How single and paired mutations change a nanobody's predicted grip on a bacterial SLT-domain protein

The target is a transglycosylase SLT domain-containing protein from Pseudomonadota, and the sequence used here may be one domain of it. The binder is a nanobody, a single antibody domain that reaches its target mainly through three loops, CDR1, CDR2 and CDR3. Both chains are numbered sequentially along the sequences shown.

Target sequence: MIAAYEFALPVDVMLAVAEQEGGAIGQWKKNRNGTYDIGVMQFNTQYLKELSRFGVSAADVSGPGCYPYRLAAWRIRRHISLDDGDVWERIANYHSRTPALNMKYRVAIMSRSAKWAQRLIGMGIF

Starting design: QVQLQESGGGLVQAGGSLRLSCAASGGGFLILEMGWYRQAPGKEREFVAGISFLDKANYADSVKGRFTISRDNAKNTVYLQMNSLKPEDTAVYYCAVLTLGRVYSLGNAGGDYVYWGQGTQVTVSS

This is the structural model for those sequences.
């Protein structure tokens, strides 16, 4: 299911988003509105309700392994494909559509993505 | 492509300590997660501890406070320090490593792979 959506997202962008979210394997971080942000990619429980018809659960994104990273990459590609605006603005919709929060996040992920790209080149991956 | 070399298992008396190591070798990959699982006779393989590329560790409830996972990024090596060992900790311990390969592997011919070690026996005598 999700493997078909892995194409075209640069790995440096996915790693930047993971780093910016700062989640841990097994983490459930409570939000003020009673929802939780779950796992390494910090998927919100309200967002996961929208995905439940595809068989995606909190357990799937909470645990170790490739699934949370692949789902996050799929989500980022959806933002790039479906949202309006600059590509970095669209990527930053992962975090927030609120202009001030989006801008702050966008600047951070652009910086992190550039650093990851250099590291991946040095590792022979890029 | 990734080779895993586990060491550090053996026989120890209850209350004792062991340190497991798992070194990942090979080129052209980024390690997203490293961890340890165990399987006791007649039981299913269970998660013990994991650590992400963000250095965020997670532990099974049964080992919290007794086991510590750490990693050495320069050596692509994960360690499991096991203290205050109990007979219930007797199992074959497996290293697991989640890798991300060359630049296009997330969306193209390569991908995320989970590699498993051959297992190392830990026996805790009463």
């Amino acid at each position: 299911m999700i493997a078909a959506y892995e194409f075209a997202l640069p790995v440096d962008v996915m790693l930047a988003v993971a780093e910016q979210e700062g989640g841990a394997i097994g983490q459930w971080k409570k939000n003020r509105n009673g929802t939780y942000d779950i796992g390494v990619m910090q998927f919100n429980t309200q967002y996961l309700k929208e995905l439940s018809r595809f068989g995606v659960s909190a357990a799937d994104v909470s645990g170790p392994g490739c699934y949370p990273y692949r789902l996050a990459a799929w989500r980022i590609r959806r933002h790039i494909s479906l949202d309006d605006g600059d590509v970095w603005e669209r990527i930053a919709n992962y975090h927030s559509r609120t202009p001030a929060l989006n801008m702050k996040y966008r600047v951070a992920i652009m910086s992190r993505s550039a650093k990851w790209a250099q590291r991946l080149i040095g590792m022979g991956i890029f | 492509q990734v080779q895993l070399q586990e060491s550090g298992g053996g026989l120890v008396q209850a209350g004792g300590s062991l340190r497991l190591s798992c070194a990942a070798s090979g080129g052209g990959f980024l390690i997203l997660e490293m961890g340890w699982y165990r399987q006791a006779p007649g039981k299913e393989r269970e998660f013990v501890a994991g650590i992400s590329f963000l250095d965020k560790a997670n532990y099974a409830d049964s080992v919290k406070g007794r086991f510590t996972i750490s990693r050495d990024n320069a050596k692509n090596t994960v360690y499991l320090q096991m203290n205050s060992l109990k007979p219930e900790d007797t199992a074959v311990y497996y290293c697991a490593v989640l890798t991300l390969g060359r630049v296009y592997s997330l969306g193209n011919a390569g991908g995320d792979y989970v590699y498993w070690g051959q297992g190392t026996q830990v026996t805790v005598s009463s």

The structures and the binding outcomes below are all computed estimates from predicted interfaces; nobody has measured them.

In the predicted complex, the starting design sits across a largely nonpolar surface. From CDR1, binder Leu30 lies against target Leu15, Trp116 and Met123, while binder Glu33 hydrogen-bonds to target Tyr69 and to the backbone of target Gly65. From CDR2, binder Phe53 covers target Leu15, Ala18, Tyr69 and Trp116. CDR3 adds binder Leu98 over target Gly65, Cys66 and Tyr69, binder Leu100 against target Val11, a backbone pairing between binder Val103 and target Ile125, and a salt bridge from binder Asp112 to target Arg70. This is the first running best. Each design below mutates the running best of its moment.

Problem: What happens with p.Leu30Tyr + p.Phe53Lys, which puts an aromatic ring in CDR1 and a positive charge in CDR2?

Solution: Predicted affinity decreases sharply, and the running best stays. Leu30 had rested on target Leu15, Trp116 and Met123, and Phe53 on Leu15, Ala18, Tyr69 and Trp116. The model offers no trustworthy placement for either new side chain. A likely reason is that a charged lysine replaces an aromatic ring in a mostly nonpolar pocket, though the two mutations are not separated.

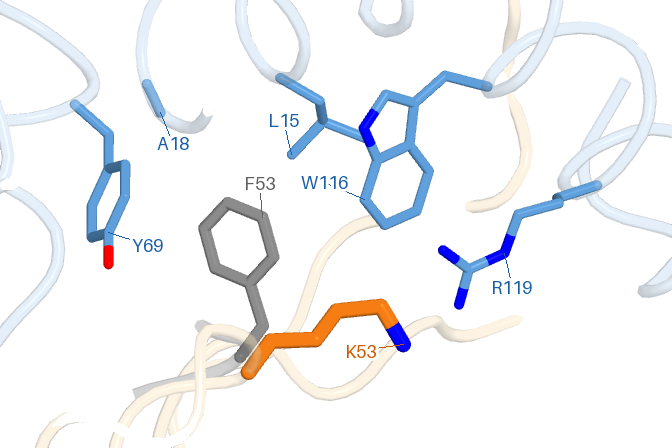
Close-up of p.Phe53Lys laid onto the earlier pose, with the old side chain gray, the new one orange and target residues including Leu15, Tyr69 and Trp116 blue. These views use one predicted model apiece and draw its polar contacts as dashes; the discussion ignores those that don't recur across predictions.

Problem: And p.Leu30Ile + p.Asn58Arg, a subtle reshaping in CDR1 with a larger, charged side chain in CDR2?

Solution: This design scores far below the running best, which is kept. Leu30 loses its dependable contacts with target Leu15, Trp116 and Met123, and Asn58 loses its packing against target Ile25. Arginine's size and charge beside an isoleucine may be the larger disturbance, but the pair cannot show which mutation matters.

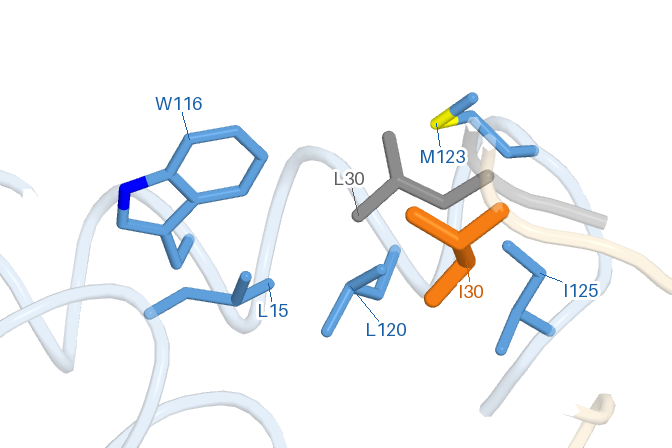
Close-up of p.Leu30Ile laid onto the earlier pose, near target Leu15, Trp116 and Met123.

Problem: How does CDR1 respond to p.Phe29Glu + p.Leu32Phe, one mutation adding a negative charge and the other a ring?

Solution: There is a large predicted loss, so the running best is unchanged. The original residues made only slight contact, Phe29 with target Met123 and Ile125, Leu32 with target Leu15 and Tyr69. Neither replacement settles reliably. Such light contacts do not explain so big a drop; a charge brought near nonpolar Met123 and Ile125 is one possible contributor.

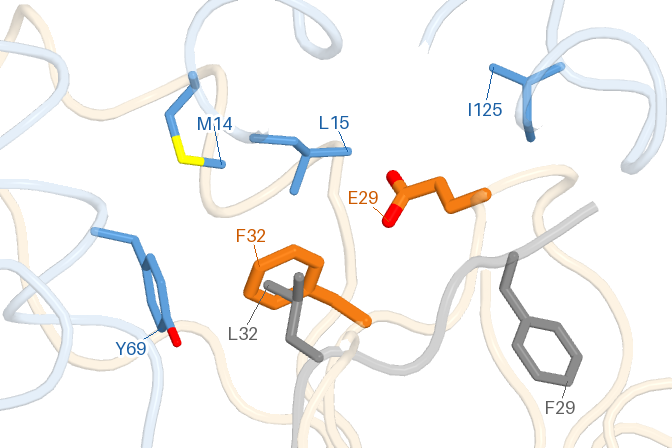
Close-up of p.Phe29Glu and p.Leu32Phe, with target Met14, Leu15, Tyr69 and Ile125.

Problem: Can p.Gly28Arg + p.Gly107Ser, which give side chains to a glycine in CDR1 and another in CDR3, alter the interface?

Solution: Computed binding goes down by a wide margin, and the running best carries on. Gly28 had only grazed target Met123 and Ile125; Arg28 packs on target Met123 and Gly124 and hydrogen-bonds to the backbone of Met123. Ser107 holds no lasting contact where Gly107 had lightly touched target Glu6. Elsewhere, binder Lys56 and Asn58 gain contacts, while the salt bridge from binder Asp112 to target Arg70 disappears. Contacts are gained as well as lost, so they do not account for the result.

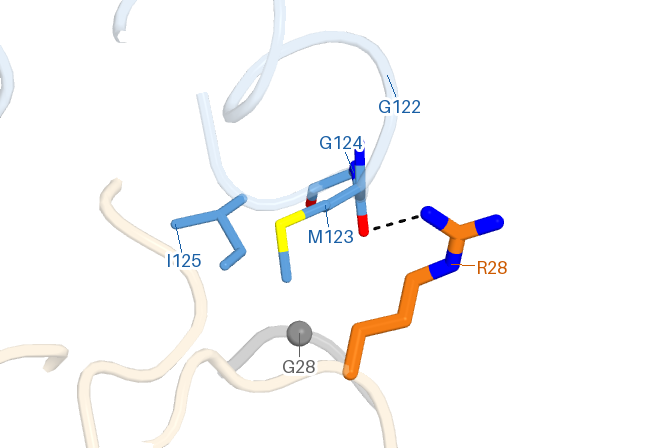
Close-up of p.Gly28Arg beside target Met123, Gly124 and Ile125.

Problem: What does p.Ser52Lys + p.Val103Leu do, with a long charged side chain in CDR2 and a slightly larger nonpolar one in CDR3?

Solution: It falls far below the running best in predicted affinity and is set aside. Ser52 had brushed target Ile25 and Tyr69, and Val103 had packed on target Ile125 while pairing with it backbone to backbone. Neither new residue is placed with confidence. Lysine's bulk and charge in a spot that held a small serine may be hard to fit, but the effect of Leu103 remains untested on its own.

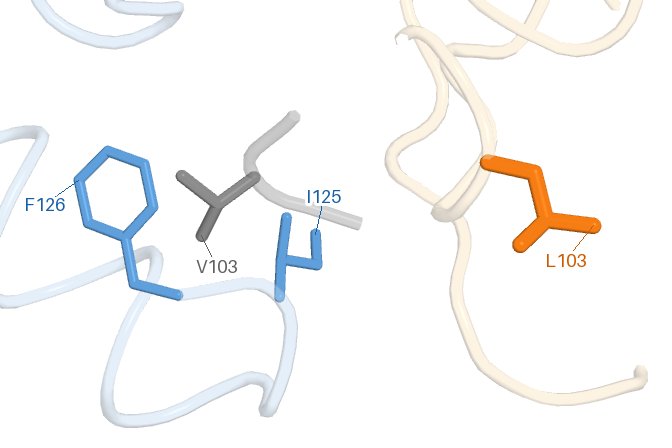
Close-up of p.Val103Leu laid onto the earlier pose, with target Ile125 and Phe126.

Problem: Within CDR2, what follows from p.Ser52Pro + p.Asn58His, a rigid residue plus an aromatic, more bulky one?

Solution: A steep predicted loss follows, and the running best remains in place. Ser52's light touch on target Ile25 and Tyr69 and Asn58's packing on target Ile25 both give way to uncertain placements. Proline restricts the backbone, which may disturb the loop, yet histidine could equally be responsible.

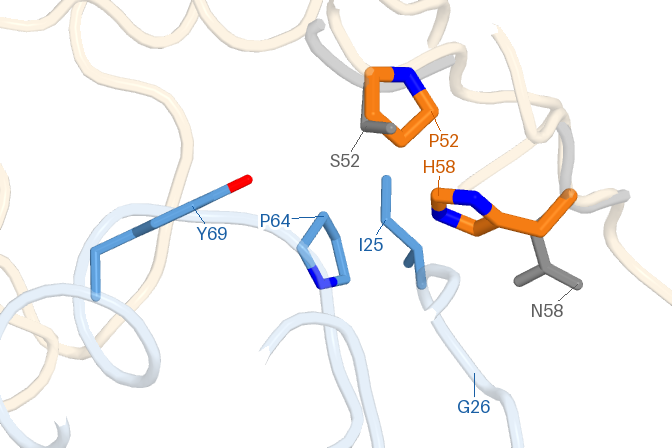
Close-up of p.Ser52Pro and p.Asn58His laid onto the earlier pose, with target Ile25, Gly26, Pro64 and Tyr69.

Problem: Does CDR1 accept p.Gly28Tyr, a large aromatic side chain where there was none?

Solution: Computed binding drops heavily, leaving the running best as it was. Gly28 made only faint contact with target Met123 and Ile125, and Tyr28 finds no position the model supports. Since this mutation stands alone, the loss belongs to it. The probable reason is bulk: like the arginine tried here earlier, tyrosine needs room that glycine does not.

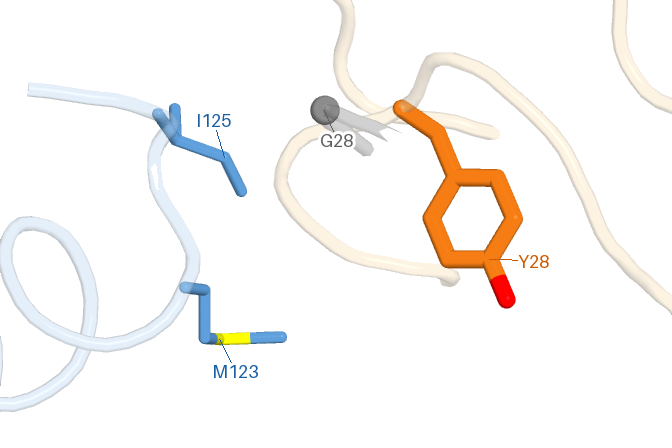
Close-up of p.Gly28Tyr laid onto the earlier pose, near target Met123 and Ile125.

Problem: What is the effect of p.Asn58Pro alone, exchanging a polar CDR2 side chain for a rigid nonpolar one?

Solution: The design scores well below the running best, which stands. Asn58's packing against target Ile25 is replaced by a placement too uncertain to read. Proline lacks asparagine's polar side-chain group and stiffens the backbone, and either could plausibly cost binding here.

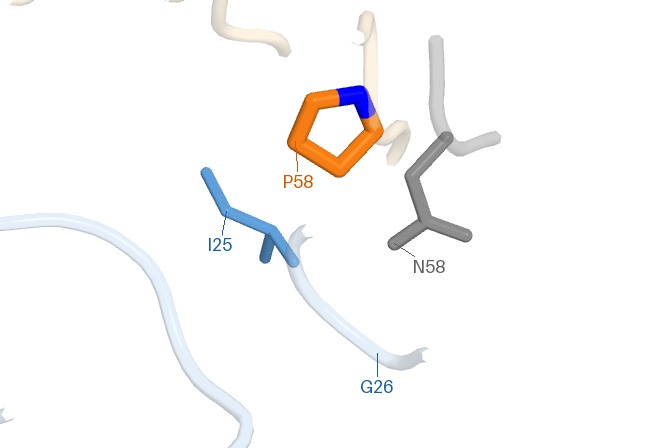
Close-up of p.Asn58Pro, with target Ile25 and Gly26.

Problem: And p.Asn58His alone, which keeps a polar side chain at that position but makes it a ring?

Solution: Again predicted affinity decreases greatly, with no change of running best. The contact with target Ile25 is no longer reliably modelled. Histidine alone is therefore enough to produce a large loss, without the proline at position 52 that accompanied it before. Its greater size is a reasonable suspect, since polarity is retained.

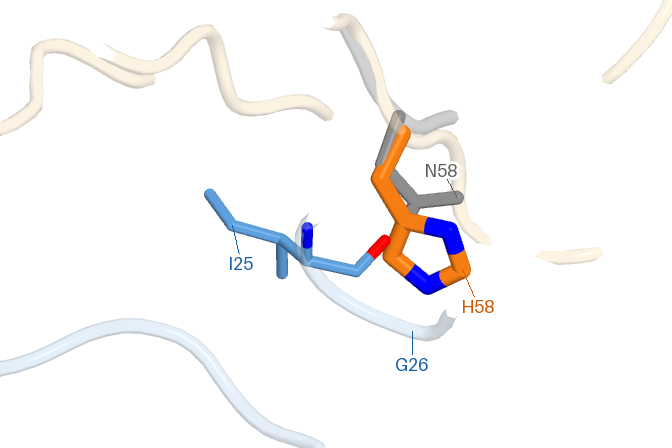
Close-up of p.Asn58His, with target Ile25 and Gly26.

Problem: How much changes with p.Asp112Gln, which removes a negative charge from CDR3 but keeps a polar side chain?

Solution: Predicted affinity is essentially level, and the running best is retained. Asp112 formed a salt bridge with target Arg70; Gln112 packs on target Cys66 instead. The new packing may offset the lost charge pairing, which suggests that this salt bridge is not essential to the computed result.

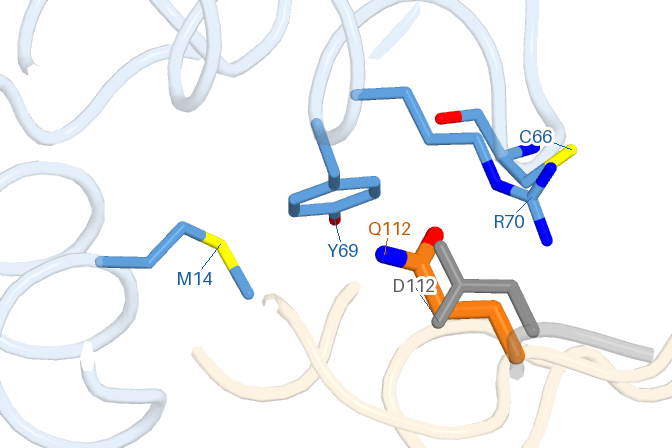
Close-up of p.Asp112Gln, with target Met14, Cys66, Tyr69 and Arg70.

Problem: What comes of p.Glu33Asp + p.Leu100Ala, which shorten one side chain in CDR1 and another in CDR3?

Solution: The outcome is a large predicted loss, so neither mutation is carried forward. Glu33 had packed on target Ile25, Pro64 and Tyr69 and hydrogen-bonded to Tyr69 and the Gly65 backbone; Leu100 had packed on target Val11. Both replacements lack a dependable pose. Aspartate keeps the charge but has less reach, and alanine offers less nonpolar surface, so either may contribute.

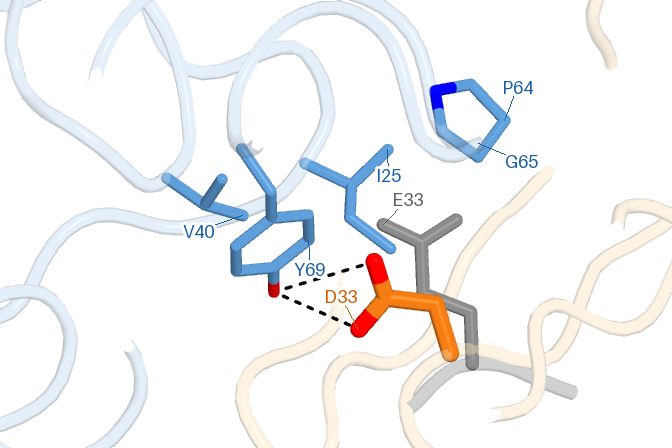
Close-up of p.Glu33Asp, with target Ile25, Pro64, Gly65 and Tyr69 among the residues drawn.

Problem: What if p.Leu30Arg + p.Leu98Gly charge one leucine position and strip the side chain from another?

Solution: Computed binding goes far down, and the running best holds. Leu30's contacts with target Leu15, Trp116 and Met123 are lost from the confident picture, as are Leu98's with target Gly65, Cys66 and Tyr69. An arginine among nonpolar neighbours and a glycine with nothing to pack are both plausible causes, and this design cannot divide the blame.

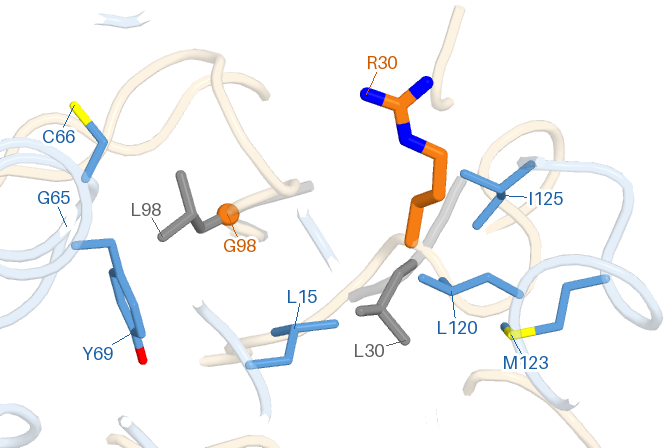
Close-up of p.Leu30Arg and p.Leu98Gly laid onto the earlier pose, with target Leu15, Cys66, Tyr69 and Met123 among the residues drawn.

Problem: Taken alone, how does p.Leu98Glu behave in CDR3, where it turns a nonpolar side chain into a negative one?

Solution: It scores far below the running best and is not kept. Leu98 had packed on target Gly65, Cys66 and Tyr69, whereas Glu98 has no credible placement. The loss can be assigned to this one mutation, and the likely reason is that a charged group poorly replaces nonpolar packing.

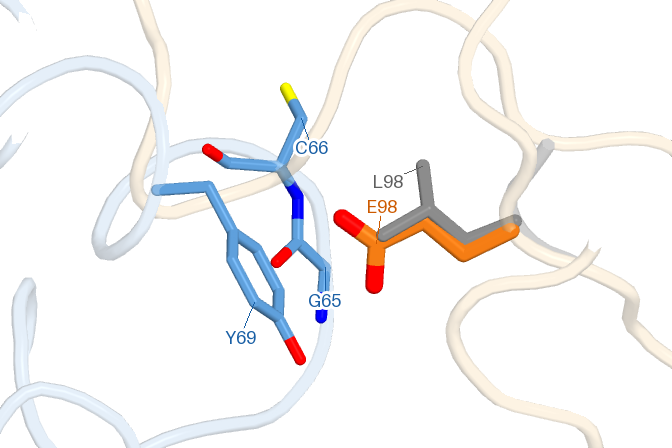
Close-up of p.Leu98Glu laid onto the earlier pose, with target Gly65, Cys66 and Tyr69.

Problem: Would p.Leu30Met + p.Phe53Gln, a flexible nonpolar residue in CDR1 and a polar one in CDR2, hold the same surface?

Solution: Not by this estimate: predicted affinity decreases strongly, and the running best continues. The packing of Leu30 on target Leu15, Trp116 and Met123 and of Phe53 on target Leu15, Ala18, Tyr69 and Trp116 is no longer modelled with confidence. Glutamine's loss of aromatic surface is a likely factor, though Met30 changes at the same time.

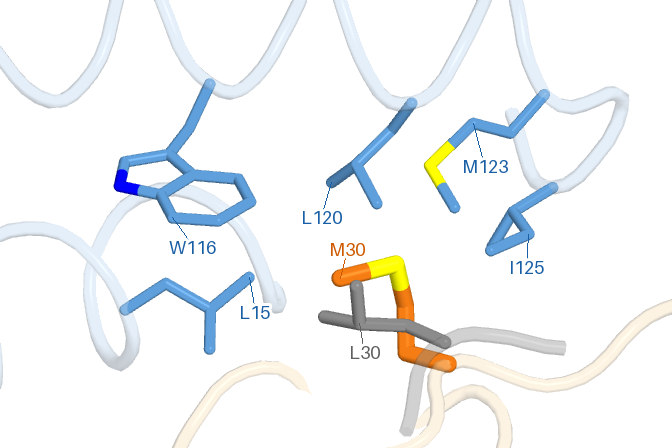
Close-up of p.Leu30Met laid onto the earlier pose, with target Leu15, Trp116 and Met123 among the residues drawn.

Problem: What do p.Val103Phe + p.Asp112Trp do, placing two aromatic side chains in CDR3?

Solution: Predicted affinity increases clearly, and this design becomes the running best. Phe103 only skims target Ile125, losing Val103's packing and backbone pairing there. Trp112 gives up the salt bridge to target Arg70 but packs on target Met14, Cys66, Tyr69 and Arg70. Tryptophan's broad aromatic surface probably helps, although the paired mutations are not tested apart.

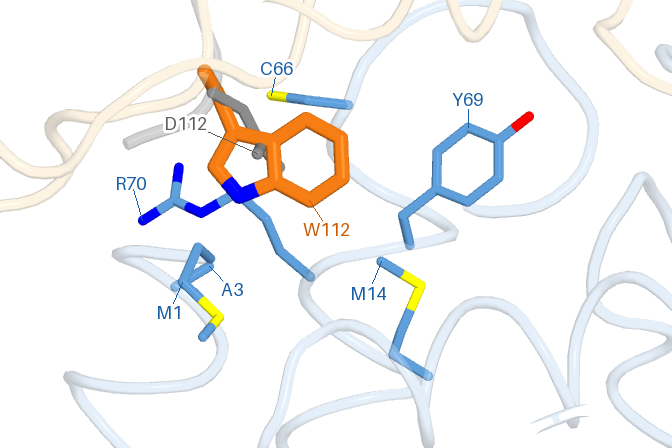
Close-up of p.Asp112Trp, with target Met14, Cys66, Tyr69 and Arg70 among the residues drawn.

Problem: Starting from that design, what do p.Phe103Met + p.Gly110Leu do, swapping a ring for a flexible chain and giving a glycine a nonpolar side chain?

Solution: There is a further plain predicted gain, and both mutations enter the running best. The pose shifts. Met103 makes only a glancing contact with target Ala4, in place of Phe103's with Ile125, while Leu110 packs on target Phe7, Val11, Ile125 and Phe126, where Gly110 had no lasting contact. Binder Arg102 also packs on target Ile125 and hydrogen-bonds to its backbone. Leucine's match to nonpolar neighbours is a sensible explanation, but the shift and the pairing prevent a firm assignment.

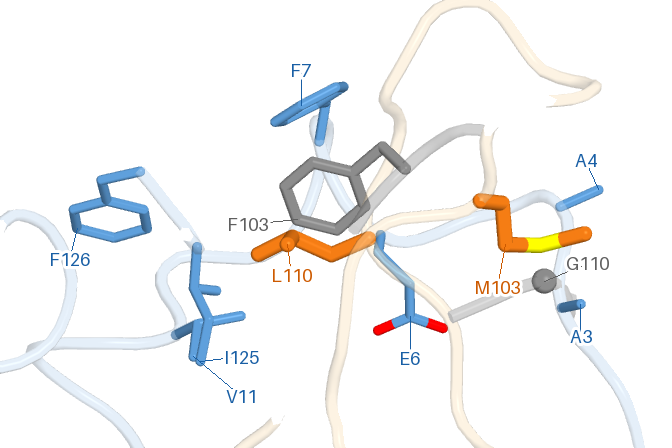
Close-up of p.Phe103Met and p.Gly110Leu, with the old binder laid onto the new pose and target Ala4, Phe7, Val11 and Ile125 among the residues drawn.

Problem: With those mutations in place, what is the effect of p.Leu98Tyr, an aromatic side chain carrying a polar group?

Solution: This design scores above the running best by a clear margin and replaces it. Tyr98 still packs on target Gly65 and Cys66 but loses Leu98's contact with Tyr69. Binder Phe53 now packs on that Tyr69, while binder Leu54 gives up target Gly22. The contact changes are mixed and do not fully explain the gain; tyrosine's larger aromatic surface may help.

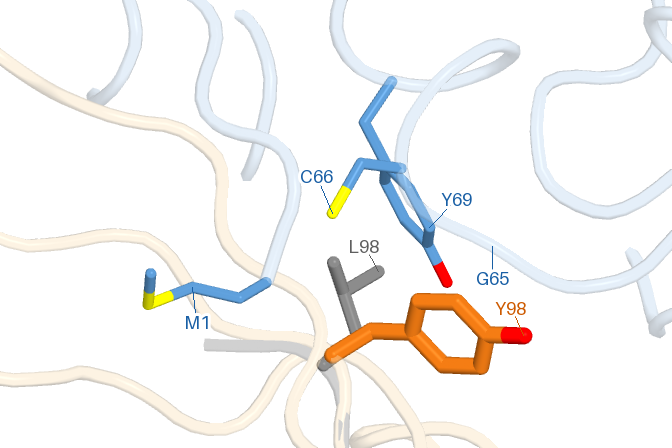
Close-up of p.Leu98Tyr, with target Met1, Gly65, Cys66 and Tyr69.

This last design is the overall best, with a large predicted gain over the starting design. It carries p.Leu98Tyr + p.Val103Met + p.Gly110Leu + p.Asp112Trp.

Final design: QVQLQESGGGLVQAGGSLRLSCAASGGGFLILEMGWYRQAPGKEREFVAGISFLDKANYADSVKGRFTISRDNAKNTVYLQMNSLKPEDTAVYYCAVYTLGRMYSLGNALGWYVYWGQGTQVTVSS

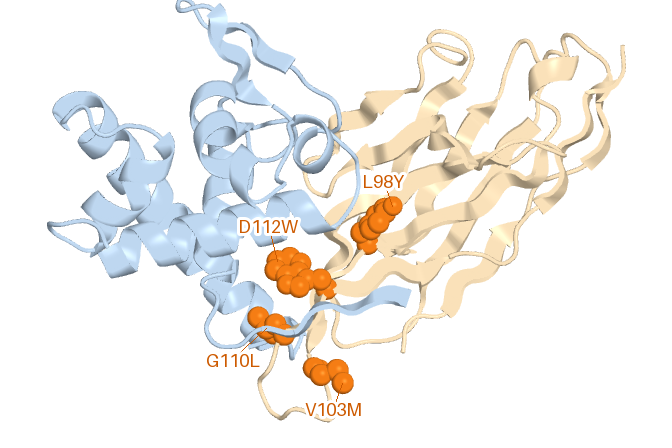
The whole final complex, with the target pale blue, the binder pale orange and the side chains that differ from the start shown as orange spheres.

What does this target want from a binder? The predictions favor broad nonpolar and aromatic packing, held in place by a few polar contacts. In CDR3, they favor tryptophan at 112, which in the final model packs on target Met14, Cys66, Tyr69 and Arg70, among others, and hydrogen-bonds to target Glu6. They also favor leucine at 110, near target Val11 and Ile125, though both residues arrived with partner mutations. At 98, tyrosine improves on leucine, while glutamate alone is strongly disfavored; glycine also fails, but only in a pair. Position 103 is less settled: methionine is in the best design, but its own contribution is unknown.

In the other loops, the predictions favor keeping leucine at 30 and phenylalanine at 53 against target Leu15 and Trp116. Every replacement tried there scores far lower, always in a pair. Glu33, with its hydrogen bonds to target Tyr69 and the Gly65 backbone, and Leu100, against target Val11, also look worth keeping, though they were only tested together. Asn58 is better supported, because proline and histidine each cause a large predicted loss alone. In the final model it hydrogen-bonds to the backbone of target Ile25.

The changes to avoid, on this evidence, are a negative charge at 98, tyrosine at 28, and the replacements tried at 58. Arginine at 28 is also doubtful, though it was tested only with a second mutation. The salt bridge from Asp112 to target Arg70 appears dispensable, since glutamine there scores about the same.